User: My target is coenzyme A pyrophosphatase from Nitrososphaerota, possibly just one domain of it: MHLDELKSHLSSSLNPSIKSNGKYRLASILVVIYGDEPIVIMTEKPKHMTFHAGEISFPGGKLDSNDSNLLETALRETSEEIGLTIAPSQVIGQLEPVITLNSGFMILPFVSVVKEIPTLSANAEVEKIFRIPLESFLKTQAKDPDPSHNLIQEMYTFEYENQIVWGASARILKQIRDCLKS

The starting design is a 69-residue minibinder: MTDEEIAAEHARRLLREHPRPTGQAFVAAGRRLMDDLRARGYEVDAEQFERYMQQFHRFVVEFREELAQ

This is the structural model for those sequences.
């Protein structure tokens, strides 16, 4: 799928200042898609992390007291974690928030689609940076066949190089897949 | 057995049966873990489901790394 077609499917109005209902802490991530293959960027958390150790996710993090909004959070965390500076004007859309029930976050995903990216540099919070062929990756979607397991939160998985992506990151990938199919 | 020990045992079982599990195998193993936890008297609501899955996945990642060495 070419870049212009990706942008067409993934563009949406931004609302980076969602309010907490007091139940969940706020976080955001950045979905970076680049090239005409296209490629999506994901990261692996180090095993020594106390929380989410070894999980595969998007660059991002918690709203900081110095962030003006969740878009600033996503862009700051992406620059810090993988050395990628995305300008606010390069963010073309956002997805529906996802909830992490155990950790208690509401995560707002933002989407950037660009022609190319510079050399990336992982910081201490990133074990590995994955550059994943998006179309073949989205085709690996699997779902728990038992409806009773999906009643509270849908459980999807995606696969890349013997890695399983699940949980909130998989629910974000599901939304991307749905956008690209519409 | 603690819920942690039970999750670890299911992670080892998954990797013994599937050294490179598919997403479908992972989901199926997670379901078997939840059934086992319920049979042992643990409560598995939505929050606990997510907690147990996080713990289970951590063991899968950890033990897969051990096997690769």
């Amino acid at each position: 799928m070419h870049l212009d077609e990706l942008k067409s499917h993934l563009s949406s109005s931004l609302n980076p200042s969602i309010k907490s209902n007091g139940k969940y802490r706020l976080a955001s991530i950045l979905v970076v898609i680049y090239g005409d293959e296209p490629i999506v960027i994901m990261t692996e958390k180090p095993k020594h992390m106390t929380f989410h150790a070894g999980e595969i996710s998007f660059p991002g993090g918690k709203l900081d007291s110095n962030d003006s909004n969740l878009l600033e959070t996503a862009l700051r965390e992406t620059s810090e974690e993988i050395g990628l500076t995305i300008a606010p004007s390069q963010v073309i859309g956002q997805l529906e928030p996802v909830i992490t029930l155990n950790s208690g976050f509401m995560i707002l995903p933002f989407v950037s689609v660009v022609k190319e990216i510079p050399t990336l540099s992982a910081n201490a919070e990133v074990e590995k940076i994955f550059r994943i062929p998006l179309e073949s990756f989205l085709k690996t979607q699997a779902k728990d066949p038992d409806p009773s397991h999906n009643l509270i939160q849908e459980m999807y998985t995606f696969e890349y190089e013997n890695q399983i992506v699940w949980g909130a990151s998989a629910r974000i990938l599901k939304q991307i897949r749905d956008c690209l199919k519409s | 057995m603690t819920d942690e020990e039970i999750a670890a045992e299911h992670a080892r079982r998954l990797l013994r049966e599937h050294p490179r599990p598919t997403g479908q195998a992972f989901v199926a193993a997670g379901r078997r873990l939840m059934d086992d936890l319920r049979a042992r008297g643990y409560e598995v609501d939505a929050e606990q489901f997510e907690r147990y899955m996080q713990q289970f996945h951590r063991f899968v990642v950890e033990f897969r790394e051990e096997l690769a060495q």

Where does it sit?

Model: Its second and third helices cover the target strands around Thr157, Glu159 and Ile164, along with loop residues including Leu101, Asn102, Asp144 and Trp166. All structures and changes in binding here are predictions rather than measurements. Each candidate is made from the running best, initially the starting design, and compared with it.

User: Should F26T be considered a gain-of-binding variant?

Model: No, it is predicted to lose a great deal of binding. Binder Phe26, in helix 2, rests against target Ile164 and Trp166, whereas threonine only grazes Ile164. It is probably too small to cover this hydrophobic patch.

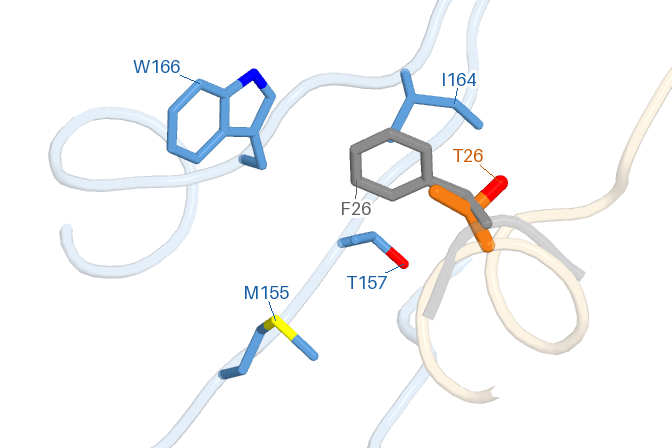
F26T beside target Ile164 and Trp166, with the old side chain gray, the new one orange and target residues blue. These views use one predicted model apiece and draw its polar contacts as dashes; only those that persist from model to model count as bonds in the text.

User: What is the net effect on binding of T22H?

Model: Essentially none is predicted, so the starting design stays. Threonine and histidine at this binder loop position both just brush target Glu159 and Ile164, which suggests that neither contributes much.

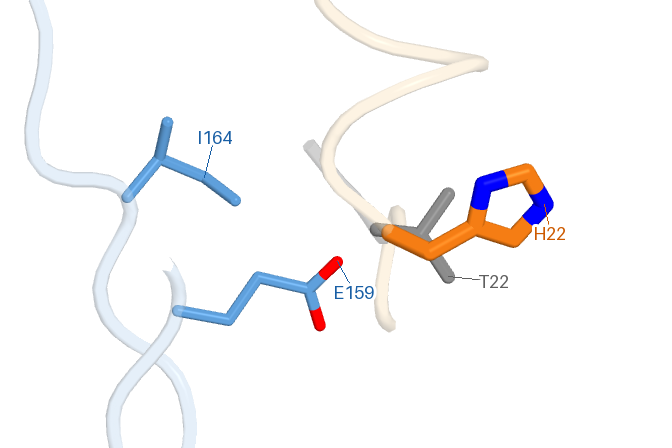
T22H near target Glu159 and Ile164.

User: Is G23S deleterious to binding?

Model: Yes, severely so in the prediction. Binder Gly23, in helix 2, makes a backbone hydrogen bond to target Glu159. Serine keeps it, bonds to Glu159 through its side chain too, and meets target Thr157. These added contacts do not explain the loss; perhaps the helix lies too close to accommodate a side chain comfortably.

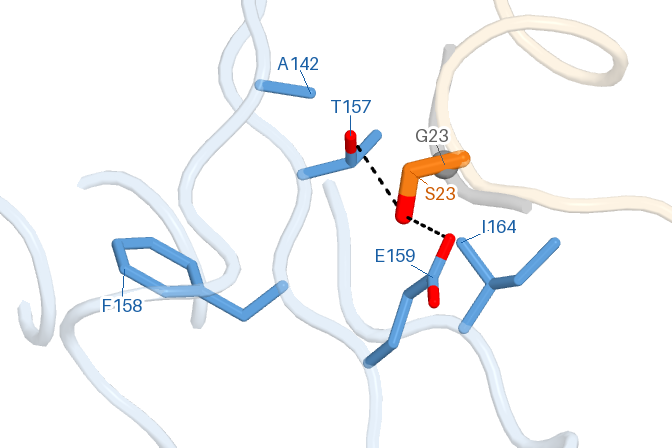
G23S with target Thr157, Glu159 and Ile164.

User: Does P21Q count as a gain-of-binding variant?

Model: No, predicted binding falls sharply. Pro21, in a binder loop, lightly touches target Ile164. With glutamine, the binder adopts a different pose, and the residue skims target Leu151. Proline's rigidity may help hold the loop in a shape that positions helix 2.

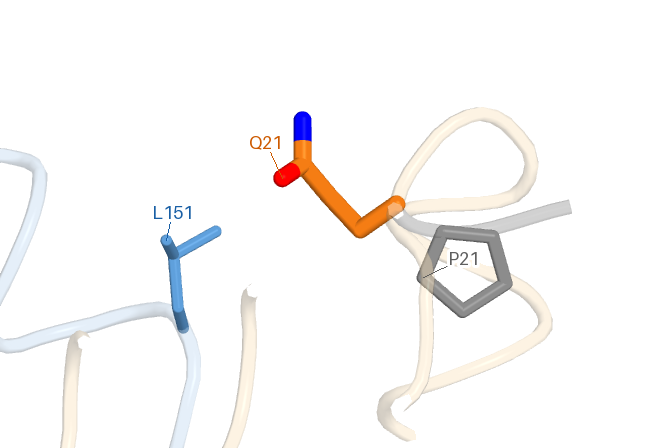
P21Q near target Leu151, with the old binder laid onto the new pose.

User: What is the net effect when the running best is altered to give R51L?

Model: Computed binding is about the same, and the mutation is not kept. Arginine and leucine both lean on target Asn102 from binder helix 3, so the positive charge seems dispensable.

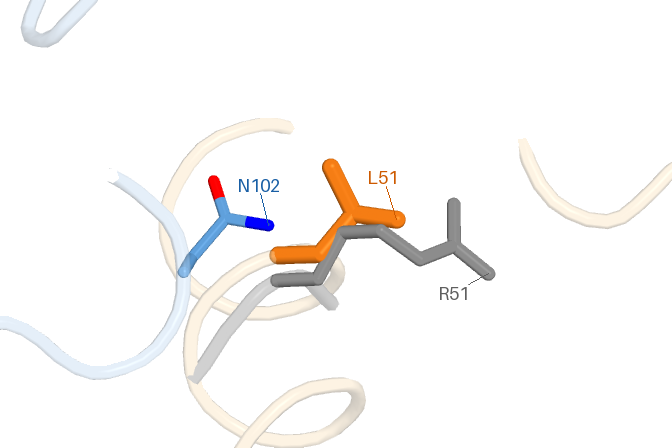
R51L beside target Asn102.

User: Is E50L deleterious to binding of the target?

Model: Yes, it is predicted to be highly deleterious. Binder Glu50, in helix 3, lies against target Thr100 and Leu101, hydrogen-bonds to the backbone of Leu101 and Asn102, and forms a salt bridge with Arg171. The leucine candidate cannot be placed reliably, so its contacts are unknown. A likely cause is that a hydrocarbon side chain cannot make those polar interactions.

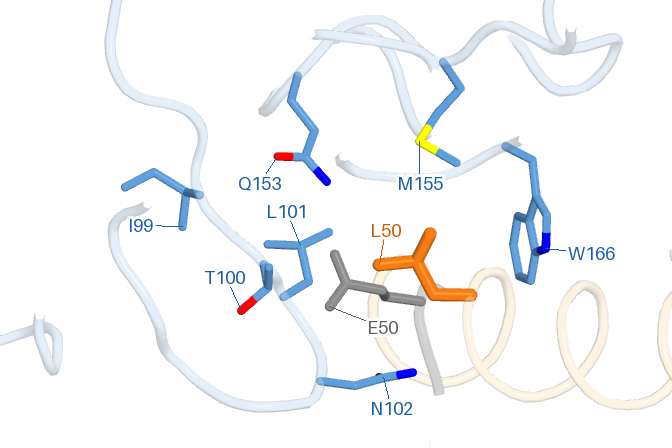
E50L with target Thr100, Leu101 and Asn102.

User: Should E47V be considered a gain-of-binding variant?

Model: Yes, it gains predicted binding and becomes the running best. Binder Glu47, in helix 3, has only glancing contact with target Leu101 and Asn102, while valine settles against Leu101. A compact nonpolar group plausibly suits that leucine better than a carboxylate does.

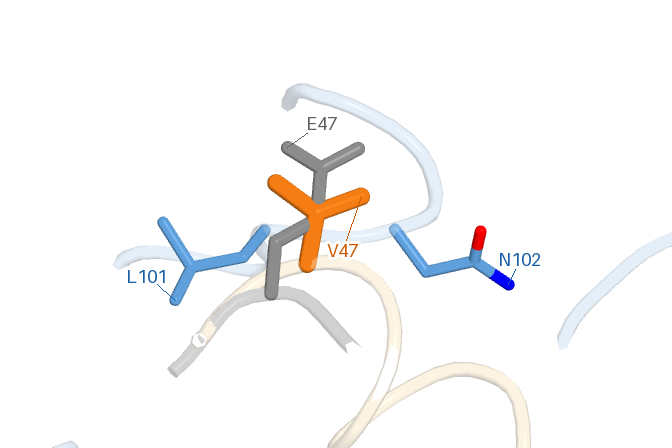
E47V beside target Leu101 and Asn102.

User: With Val47 in place, what is the net effect of A46P?

Model: No net effect is predicted, and alanine stays. Both residues contact target Ile152. Proline often disrupts helices, but binder position 46 is near the start of helix 3, where it is usually easier to accommodate.

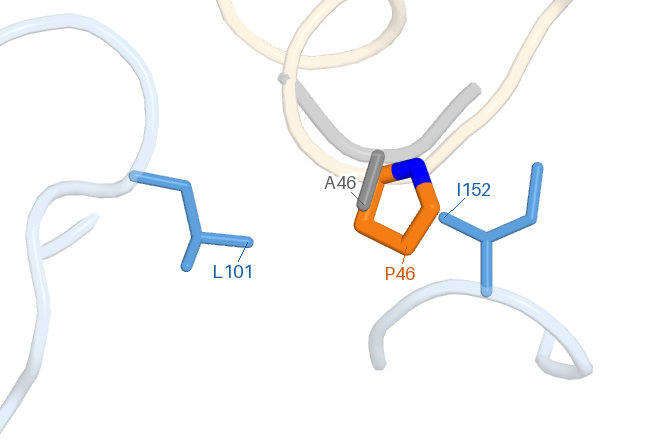
A46P with target Leu101 and Ile152.

User: Does E50N harm binding?

Model: Yes, the modelled loss is large. Asparagine still touches target Asn102, but gives up binder Glu50's contacts with Thr100 and Leu101 and its hydrogen bonds to the target backbone. Binder Arg51 and Gln54 also lose their packing against Asn102. Polarity alone appears insufficient: this loop probably needs glutamate's reach and its charged hydrogen-bond acceptors.

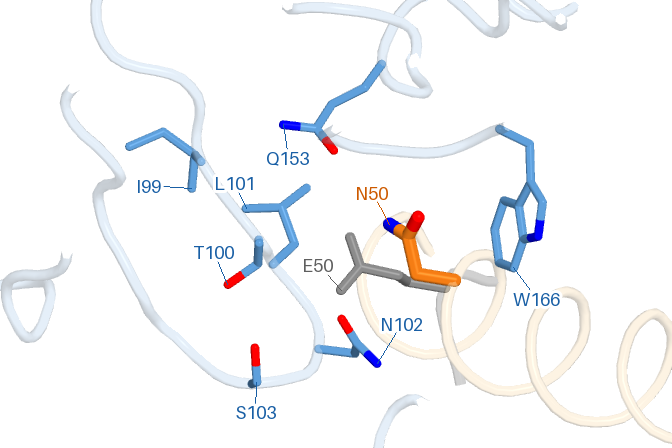
E50N alongside target Thr100, Leu101 and Asn102.

User: Is R64G a gain-of-binding variant?

Model: No, it is expected to lose binding. Binder Arg64, late in helix 3, hydrogen-bonds to target Gln163 and the backbone of Asn162. Glycine makes no lasting contact, and the bond from binder Gln54 to target His52 also disappears. Either the lost bonds or glycine's tendency to loosen helices could be responsible.

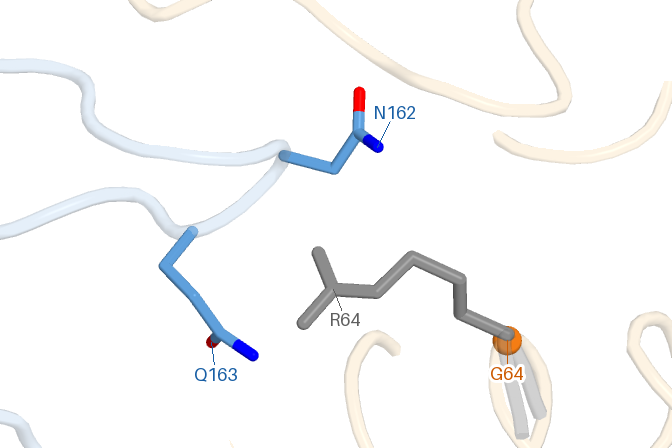
R64G near target Asn162 and Gln163.

User: What is the net effect on binding of V27L?

Model: A net gain is predicted, so Leu27 joins Val47 in the running best. From binder helix 2, valine touches target Asp144 and Met155; leucine keeps these and extends to Ala142, Lys143 and Thr157. Nearby, binder Phe26 gains contact with target Thr157, and binder Arg31 with target Asp144 and Pro145. The longer side chain seems to fill this area more completely.

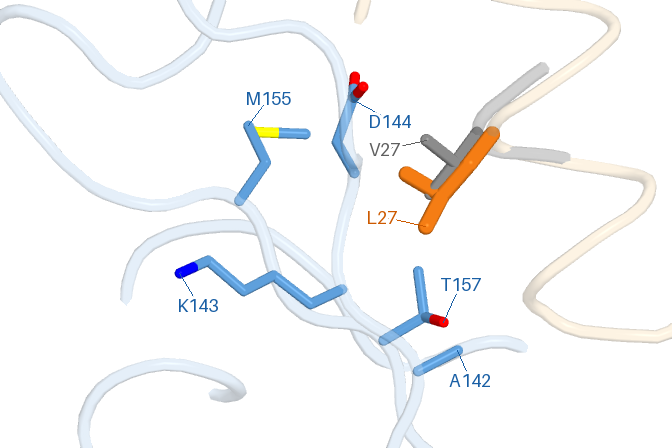
V27L among target Ala142, Lys143, Asp144, Met155 and Thr157.

User: Is H57K deleterious?

Model: Yes, computed binding is far weaker. Binder His57, in helix 3, sits against target Glu55 and Trp166 and hydrogen-bonds to the tryptophan. Lysine instead contacts target Ile164 and bonds to its backbone, while binder Arg64 loses its bond to target Gln163. A flexible amine is apparently a poor substitute for the compact polar ring.

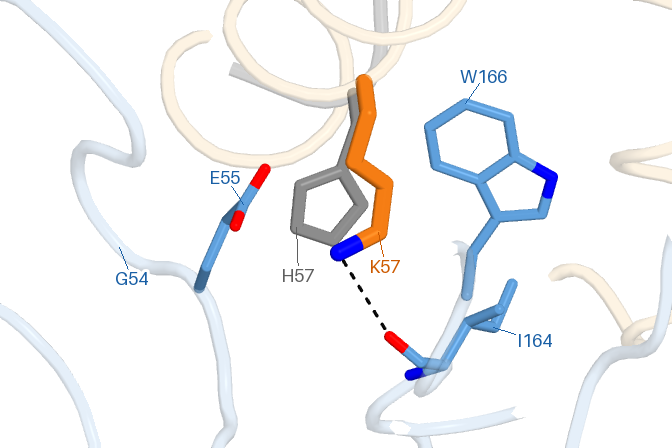
H57K with target Glu55, Ile164 and Trp166.

User: Should R38T be considered a gain-of-binding variant?

Model: No, it loses binding in the prediction. Binder Arg38, in helix 2, only skims target Ser148 and His149, and threonine has no persistent contact. Binder Leu27 also loses contact with target Asp144, and binder Arg31 with target Pro145. The effect may be indirect, since beta-branched threonine is less comfortable in a helix.

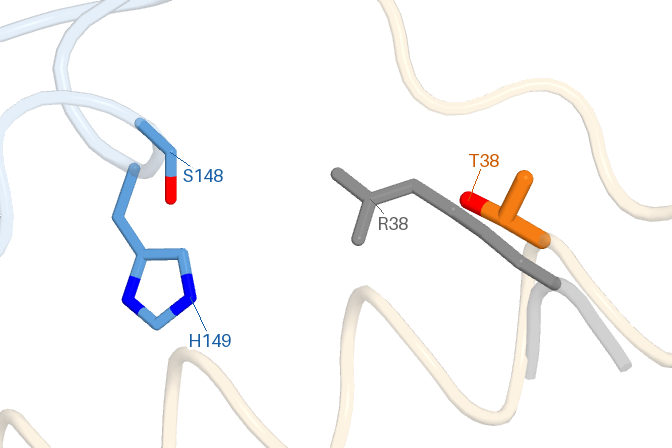
R38T near target Ser148 and His149.

User: What does Q54E do to binding overall?

Model: It has no clear predicted effect, so glutamine stays. At this helix 3 position of the binder, glutamate preserves the hydrogen bond to target Asn102 and the packing against Asn102 and Trp166. The bond to target His52 goes, apparently at little cost.

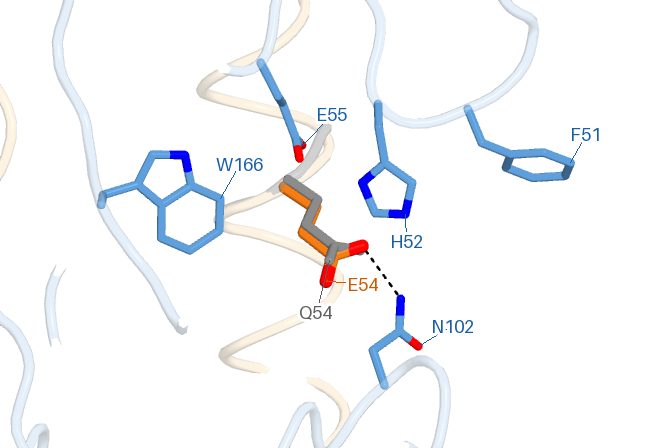
Q54E with target His52, Asn102 and Trp166.

User: Is R64S deleterious to binding?

Model: No, it is predicted to be neutral, and the running best is unchanged. Serine, like glycine, gives up the hydrogen bonds to target Asn162 and Gln163, so those bonds alone are unlikely to explain the glycine result. Helix flexibility fits better, although the two mutations are made in backgrounds that differ at binder position 27.

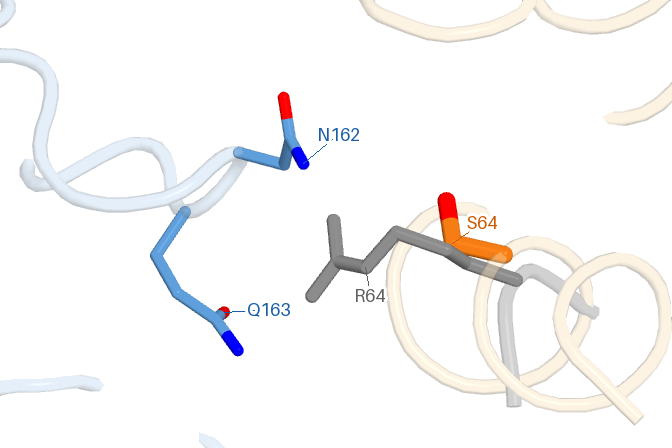
R64S near target Asn162 and Gln163.

User: Does R31M qualify as a gain-of-binding variant?

Model: No, modelled binding weakens. Binder Arg31, in helix 2, lies along target Asp144, Pro145 and His149 and forms a salt bridge with Asp144. Methionine retains only His149, and binder Phe26, Leu27 and Phe49 each lose some packing. The charge pairing probably helps seat this part of the binder.

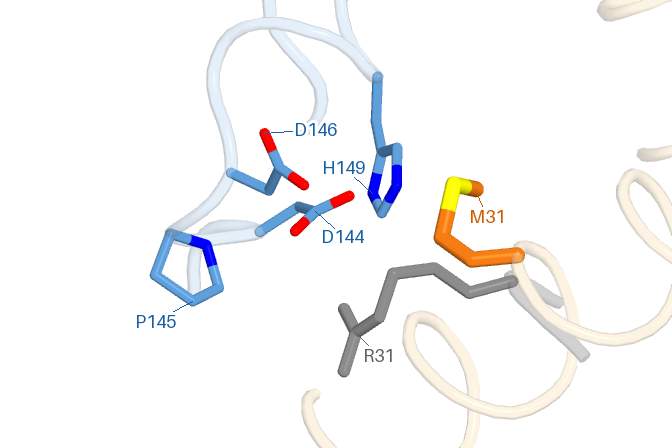
R31M beside target Asp144, Pro145 and His149.

User: What is the net effect of F26D?

Model: A large net loss in binding is predicted. Aspartate keeps contact with target Ile164 but loses Thr157 and Trp166. Contacts shift elsewhere too, and new polar links from binder Glu50 to target Gln153 and Arg171 do not compensate. As with threonine, losing the large ring is the likely problem, here compounded by a charge beside a hydrophobic patch.

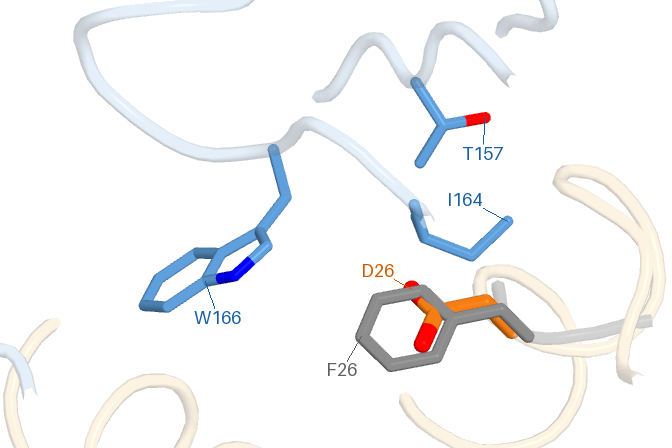
F26D with target Thr157, Ile164 and Trp166.

User: Which candidate is best overall?

Model: The V27L/E47V design, which has a confidently modelled interface and is predicted to bind far better than the start: MTDEEIAAEHARRLLREHPRPTGQAFLAAGRRLMDDLRARGYEVDAVQFERYMQQFHRFVVEFREELAQ

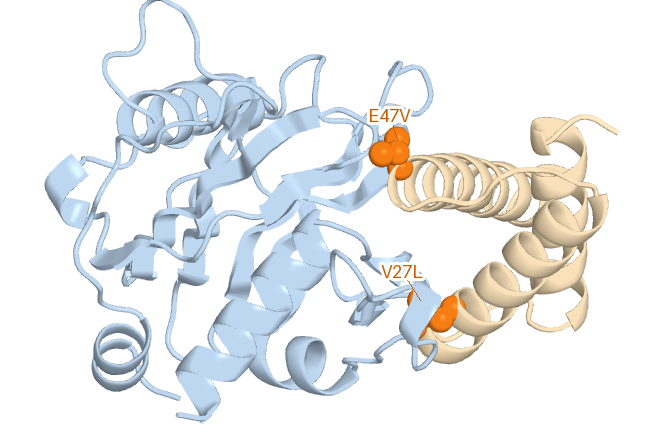
The whole complex, with the target pale blue, the binder pale orange and the V27L/E47V side chains as orange spheres.

User: What does this target want from a binder?

Model: The predictions favor well-fitted nonpolar side chains: an aromatic ring at binder position 26 against target Ile164 and Trp166, leucine at 27 reaching from target Met155 toward Ala142, and valine at 47 against target Leu101. They also favor specific polar partners, namely binder Glu50 for the target backbone at Leu101 and Asn102, His57 for target Glu55 and Trp166, and Arg31 for target Asp144.

Binder Pro21, Gly23 and Arg38 are best kept, probably for shape and fit, while positions 22, 46, 51 and 54 tolerate the substitutions tried, and 64 accepts serine. The predictions argue against small polar residues at 26, leucine or asparagine at 50, lysine at 57, methionine at 31 and glycine at 64. As G23S shows, extra contacts alone do not guarantee better predicted binding.